Our starting design was an 86-residue minibinder, set against a cupin domain-containing protein from Kamptonema.

The target sequence: MKSLPILEKTAIDSGEIVNVSPSQTLDNHVHASTEYMMVLEGELELAMQNPKIGWWYRKICVSGECYEIRPGWVHHVTNLSGERDAMIQRFYE

The starting binder: QPPFDFDKYINDGYTIAESLTVIVAFIQGDPSIPSEEFVADAIEKLKKSYDEVEQLLKDNGLDDDDTEFIIDILKEIVEEAEAARQ

Folding the sequences together gives this model.
């Protein structure tokens, strides 16, 4: 899934910036609002699941791209590099 | 109500999950994938199933927005695999 560049209109400066250490997983989250995640540095695996279908979709997310996470979907991100930090910026509608 | 289970849906002798597993493994460069023909077959089976998957998702209570999002994910997976095969 490739997200549209909607976030360019929503004030990137207000988004939360998060560092993901080598090999770290940010724990499962679920939000009532749509989340948009932009990868600022590095690469991460995004895992997300609609709880009604039980299937986990996994995607390698690359720097410079933005990804949509639907409301109510469970998700987490993992930095698969054992050596380098990754950085993301998260926005919520 | 139990989740819709991709493992239980059969299309041309494969489940949706089996086709996805093959395609995703190919995209990730997994050396265990036996051949391009195996990947091409999984892609074809998944593409033939979009309408049936869409209906199954709706029948299992997903709203239209989530259903469309899931179908778009499946199509993006196929597009990525087709690009990687070239």

Every structure and binding outcome here was predicted by computer, and none was measured.

The binder laid its third helix across a patch of target strands and loops. Along that helix, Asp66 formed a salt bridge with the target's Arg70 and hydrogen bonds with its Asn50 and Trp73. The binder's Phe69, Ile70, Ile73 and Ile77 made a hydrophobic ridge, meeting target residues that included Met48, Ile53, Trp55, Tyr57 and Trp73. From the first helix, Leu20 also reached the target's Trp55, while two binder loops, around Phe4 and Leu62, flanked the target's Lys52 and Ile53.

Each variant made its swaps in the best binder so far, which we'll call the baseline.

## Variant 1

Ile73→Asp/Glu76→Met was predicted to be severely damaging. Ile73 had rested against the target's Met1, Trp55 and Tyr57, and Glu76 had hydrogen-bonded to the backbone of that methionine. Afterwards, the binder could not be placed reliably. Burying a carboxylate among nonpolar side chains is costly, which makes Asp73 the likelier culprit, though the swaps weren't separated.

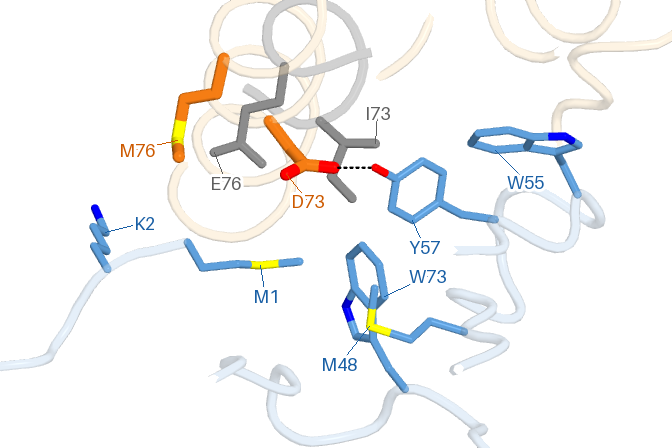
Ile73→Asp/Glu76→Met near the target's Met1, Trp55 and Tyr57, with old side chains in gray, new ones in orange and target residues in blue. Throughout, dashed lines are the polar contacts of just the one model drawn; the text follows the consensus of the predictions, so the two can differ.

## Variant 2

For Asp66→Tyr/Ile70→Val/Leu74→Asp, the prediction was heavy damage, and no trustworthy complex emerged. Tyrosine could not replace Asp66's charge opposite the target's Arg70, and valine offered less bulk to its Ile53 and Trp73. Leu74 had only grazed the target's Trp55, so a charge there may instead have upset the binder's own packing.

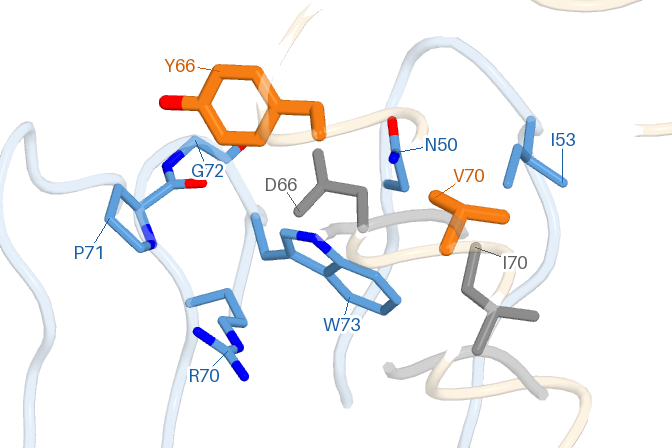
Asp66→Tyr/Ile70→Val beside the target's Asn50, Ile53, Arg70 and Trp73.

## Variant 3

Leu20→Trp/Ile73→Thr/Glu80→Gln came out as damaging in the prediction, with the binder's position left uncertain. Tryptophan may have crowded the target's Trp55, where Leu20 had fitted. Threonine brought a hydroxyl into the hydrophobic ridge, and glutamine removed the charge that had paired with the target's Lys59. Any of these could have contributed.

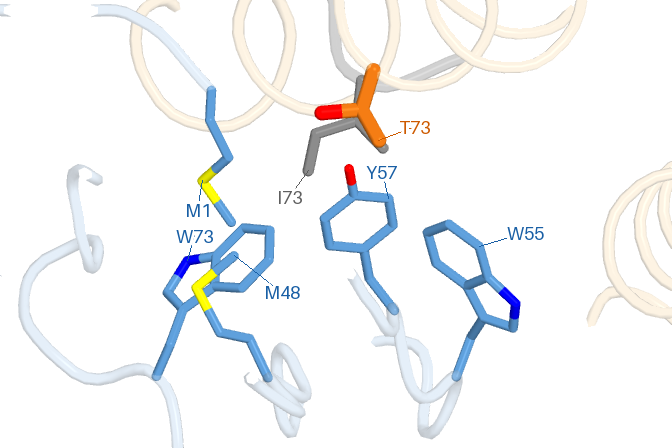
Ile73→Thr among the target's Met1, Trp55, Tyr57 and Trp73.

## Variant 4

Phe4→Ile/Asp66→Glu was predicted to be tolerated, leaving things about level and the baseline in place. Ile4 kept the hydrogen bond to the target's Lys52, understandably, since it ran between backbones. Glu66, one carbon longer than aspartate, still engaged the target's Asn50, Arg70 and Trp73. That suggests the acidic group mattered more than its exact reach.

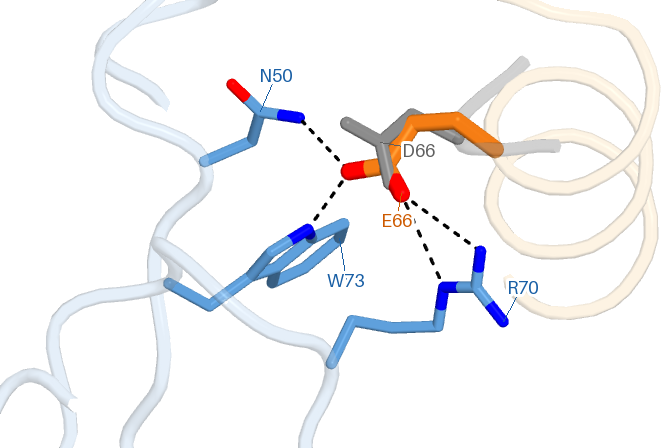
Asp66→Glu with the target's Asn50, Arg70 and Trp73.

## Variant 5

With Ser32→Asp/Glu80→Lys, predicted binding hardly moved, so the pair was tolerated but not kept. Position 32 had no lasting contact with the target either way. At position 80, a salt bridge to the target's Lys59 gave way to two neighbouring positive charges. Perhaps that bridge was worth little, as is common when water screens the charges.

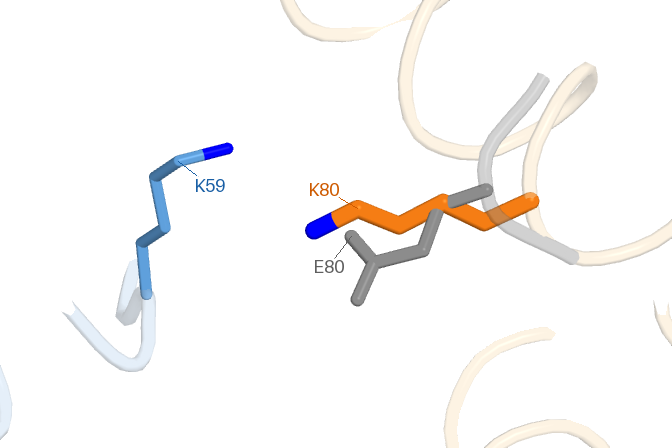
Glu80→Lys next to the target's Lys59.

## Variant 6

Pro3→Met/Asp65→Ser was predicted to be neutral, and the baseline stood. Pro3 had leaned on the target's Lys52 and Ile53, whereas methionine touched Lys52 and added a backbone hydrogen bond to it. Ser65 hydrogen-bonded to the target's Arg70, which Asp65 had merely brushed. The new bonds may have done little more than replace bonds to water.

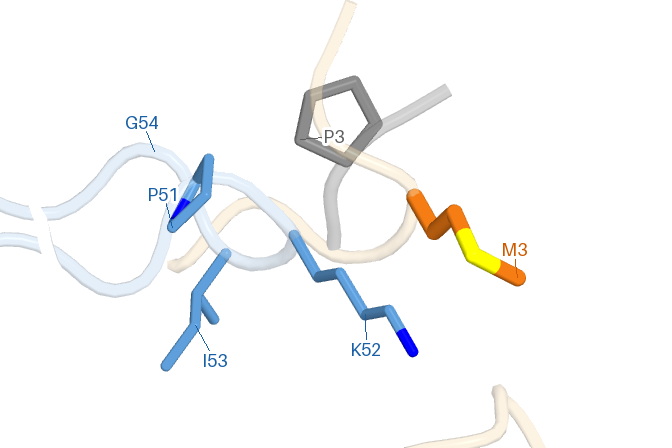
Pro3→Met alongside the target loop from Pro51 to Gly54.

## Variant 7

Asp66→Tyr/Phe69→Tyr/Ile73→Tyr was computed to be highly damaging, and it yielded no dependable binding arrangement. Phe69 had nestled among the target's Met1, Met48, Glu68, Arg70 and Trp73, where an added hydroxyl might have lacked room or a partner. The other tyrosines removed the acid at position 66 and enlarged position 73, so both lost charge and crowding were plausible.

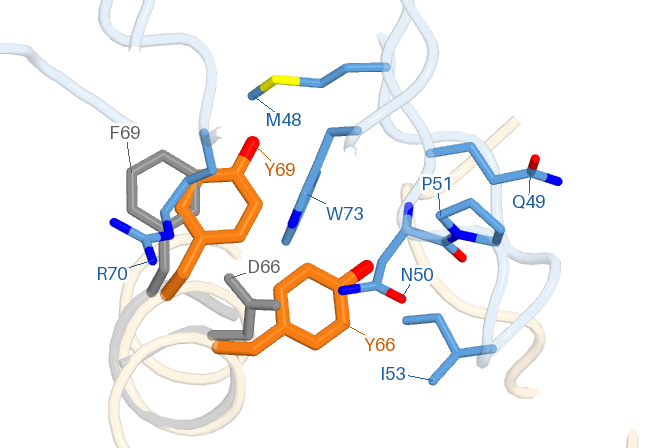
Phe69→Tyr/Asp66→Tyr, overlaid on the baseline's pose, near the target's Met48, Asn50, Arg70 and Trp73.

## Variant 8

The prediction for Leu62→Thr/Ile77→Trp was damaging, with no clear placement on the target. Leu62 had covered the target's Lys52 and Ile53, and Ile77 had sat against its Tyr57. Threonine may have been too small and polar for the first site, or tryptophan too bulky for the second.

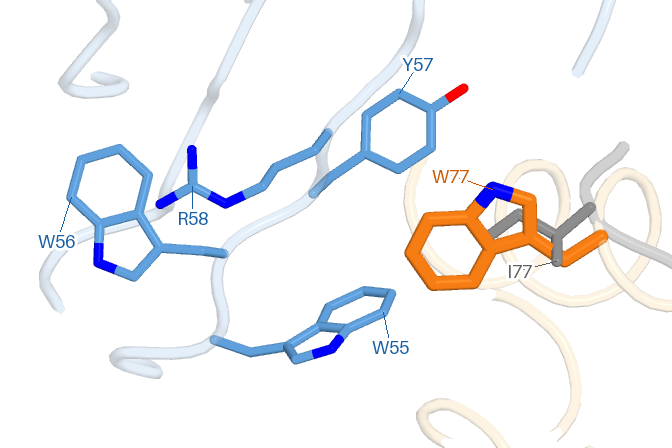
Ile77→Trp beside the target's Trp55 and Tyr57.

## Variant 9

Leu62→Phe/Ile70→Phe was predicted to be advantageous, and it became the baseline. Phe62 kept leucine's partners, the target's Lys52 and Ile53. Phe70 retained the target's Ile53 and Trp73 and also reached its Trp55. Elsewhere, the binder's Leu57 met the target's Ile53, while some contacts dropped away, including the hydrogen bond from binder Gly61 to target Lys52. An aromatic ring touching both tryptophans is an attractive explanation, although the two swaps arrived together.

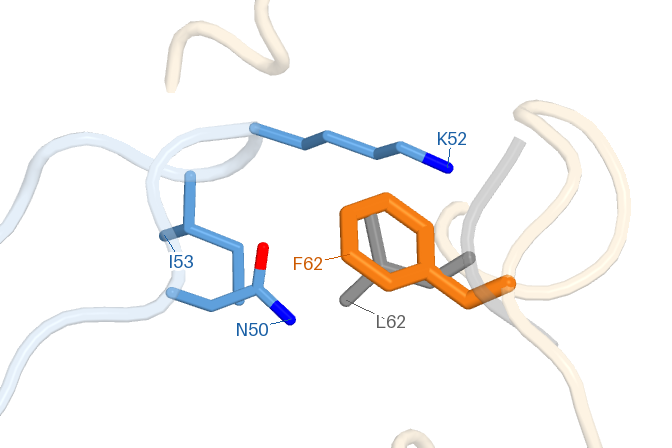
Leu62→Phe with the target's Asn50, Lys52 and Ile53.

## Variant 10

On this new baseline, Ile73→Val/Ile77→Met was predicted to be strongly damaging. Ile73 had touched the target's Trp55, Tyr57 and Trp73, but valine held only Tyr57. Met77 preserved the contacts with the target's Trp55 and Tyr57, while the binder's Phe4 slipped off the target's Ile53. Both replacements were hydrophobic, so shape probably mattered here too.

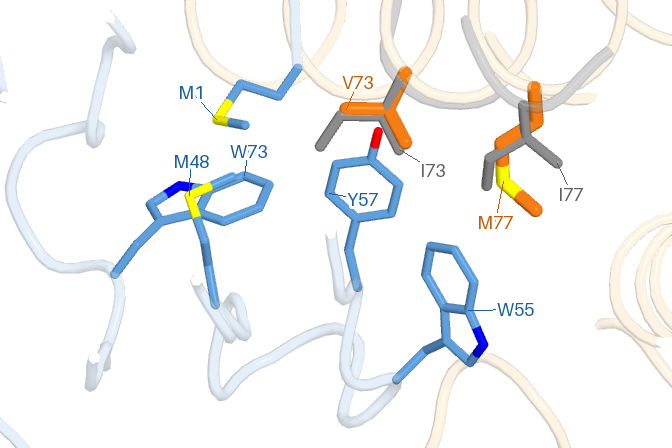
Ile73→Val/Ile77→Met facing the target's Trp55, Tyr57 and Trp73.

## Variant 11

Ser19→Val/Phe70→Ile/Glu82→Gln proved damaging to predicted binding. Positions 19 and 82 made no persistent target contact before or after. Back as isoleucine, position 70 lost the target's Trp55, as did the binder's Leu20, although its Val24 picked that residue up. This supported the case for Phe70 without isolating it.

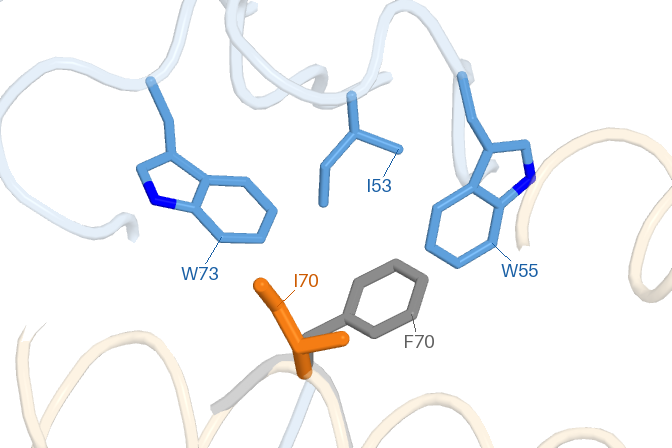
Phe70→Ile among the target's Ile53, Trp55 and Trp73.

## Variant 12

Asp66→Ser/Phe69→Tyr was predicted to be very damaging, and the complex could no longer be modelled with confidence. Serine lacked the charge that had paired with the target's Arg70, and tyrosine again added a hydroxyl to the ring that had lain against the target's Met48 and Trp73. Since Tyr69 only ever appeared alongside loss of the acid, we can't divide the blame.

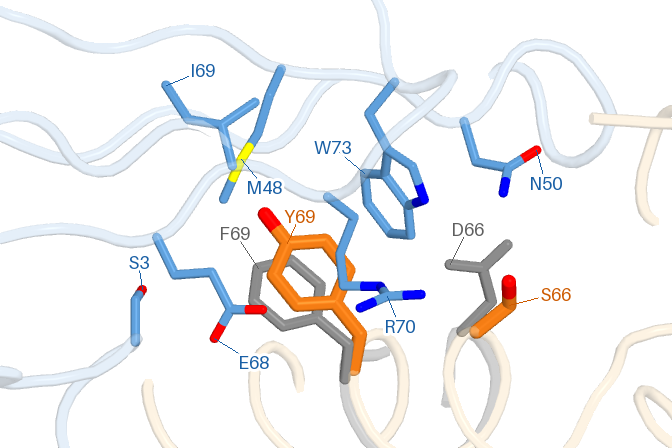
Phe69→Tyr/Asp66→Ser, superimposed on the baseline's pose, with the target's Met48, Glu68, Arg70 and Trp73.

## Variant 13

Pro3→Glu/Phe62→Ile was tolerated, with essentially no predicted change, and wasn't adopted. Glu3 gave up proline's faint touch on the target's Lys52. Ile62 lay against the target's Lys52 and Ile53 just as phenylalanine had, suggesting that this position had no need of an aromatic ring.

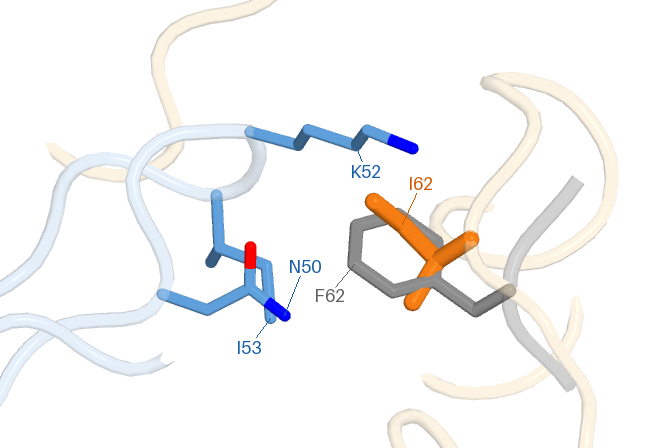
Phe62→Ile near the target's Lys52 and Ile53.

## Variant 14

Asp5→Leu/Phe62→Leu/Glu76→Asp was predicted to be strongly advantageous, and all three swaps entered the baseline. Asp5 had made no stable contact, but Leu5 pressed against the target's Ile53 and formed a backbone-to-backbone hydrogen bond with it. Leu62 kept the same partners, and the bond from binder Gly61 to target Lys52 returned. Asp76 lost the salt bridge that glutamate had by then formed with the target's Lys59. A closer hold on the target loop plausibly outweighed that loss.

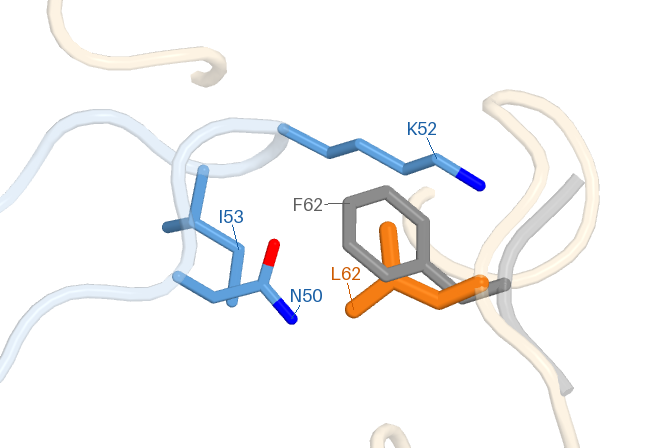
Phe62→Leu beside the target's Asn50, Lys52 and Ile53.

## Variant 15

For Leu5→Asp/Lys48→Ala/Asp65→Glu, the computed effect was damaging. Position 5 lost both its packing and its hydrogen bond with the target's Ile53, while position 48 stayed out of contact. A new salt bridge from Glu65 to the target's Arg70 did not make up the difference, nor did a backbone bond from binder Phe4 to target Lys52. That pointed again to Leu5.

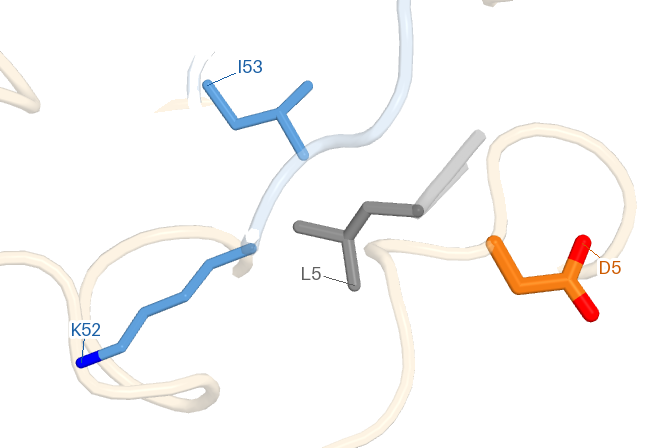
Leu5→Asp next to the target's Lys52 and Ile53.

## Variant 16

Pro3→Leu/Leu20→Gly/Ile77→Thr was predicted to be severely damaging. Leu3 settled against the target's Lys52, but Gly20 scarcely reached its Trp55, and Thr77 kept that tryptophan while losing the target's Tyr57. Thinner hydrophobic cover over those rings was a likely cause, and glycine may also have loosened the first helix.

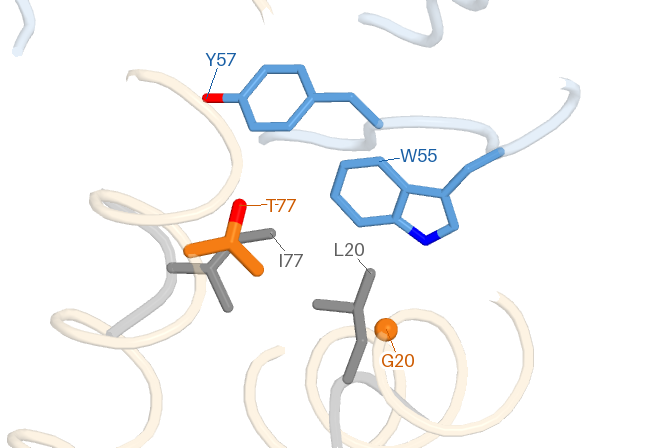
Ile77→Thr/Leu20→Gly with the target's Trp55 and Tyr57.

## Variant 17

Leu5→Asp/Leu62→Ile/Ile73→Val also came out as highly damaging in the prediction. Asp5 again let go of the target's Ile53. Ile62 kept its neighbours, but binder Gly61 lost its bond to target Lys52. Val73 stayed on the target's Tyr57 and traded its Trp73 for its Met1. The loop and the ridge had probably both been weakened.

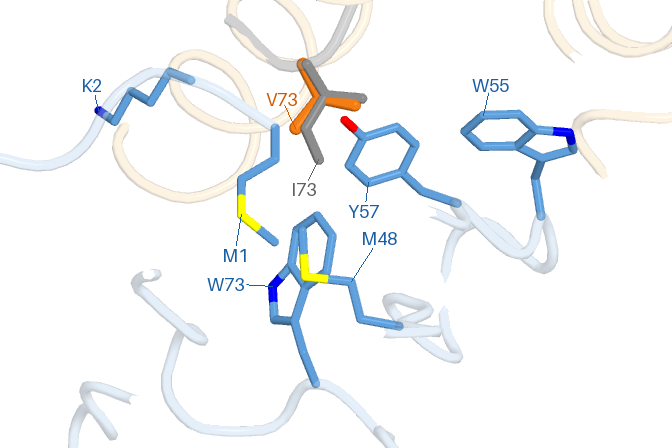
Ile73→Val among the target's Met1, Tyr57 and Trp73.

## The resulting design

The best design overall came from variant 14: QPPFLFDKYINDGYTIAESLTVIVAFIQGDPSIPSEEFVADAIEKLKKSYDEVEQLLKDNGLDDDDTEFFIDILKDIVEEAEAARQ

It differed from the start by Asp5→Leu/Ile70→Phe/Glu76→Asp, with position 62 back at leucine. It was predicted to bind far better than the starting binder, and its interface was modelled with confidence.

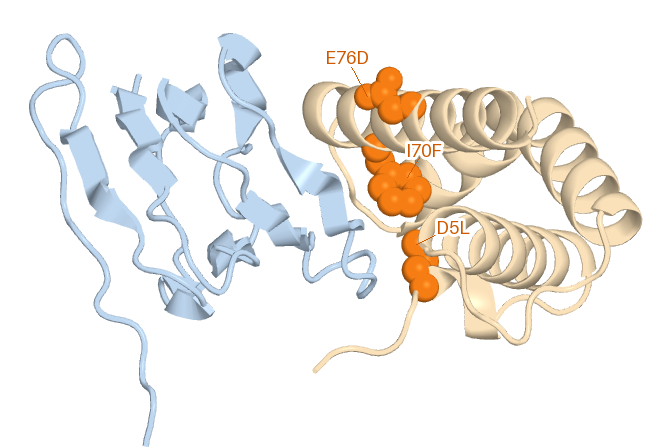
The whole final complex, with the target in pale blue, the binder in pale orange and Asp5→Leu/Ile70→Phe/Glu76→Asp as orange spheres.

So what did this target want? Swaps always came in groups, so each preference is an inference. The predictions favored a closely fitted hydrophobic face, built from the binder's Phe69, Phe70, Ile73 and Ile77 with Leu20 alongside, over the target's Met48, Trp55, Tyr57 and Trp73. They favored an acid at binder position 66, aspartate or glutamate, facing the target's Arg70. Around the target's Ile53, they favored leucine at binder position 5, with its backbone hydrogen bond, and a sizeable nonpolar side chain at 62.

Salt bridges to the target's Lys59 appeared dispensable. What the predictions argued against was losing the acid at 66, returning aspartate to position 5, or making positions 20, 69, 73 and 77 smaller, more polar or much bulkier.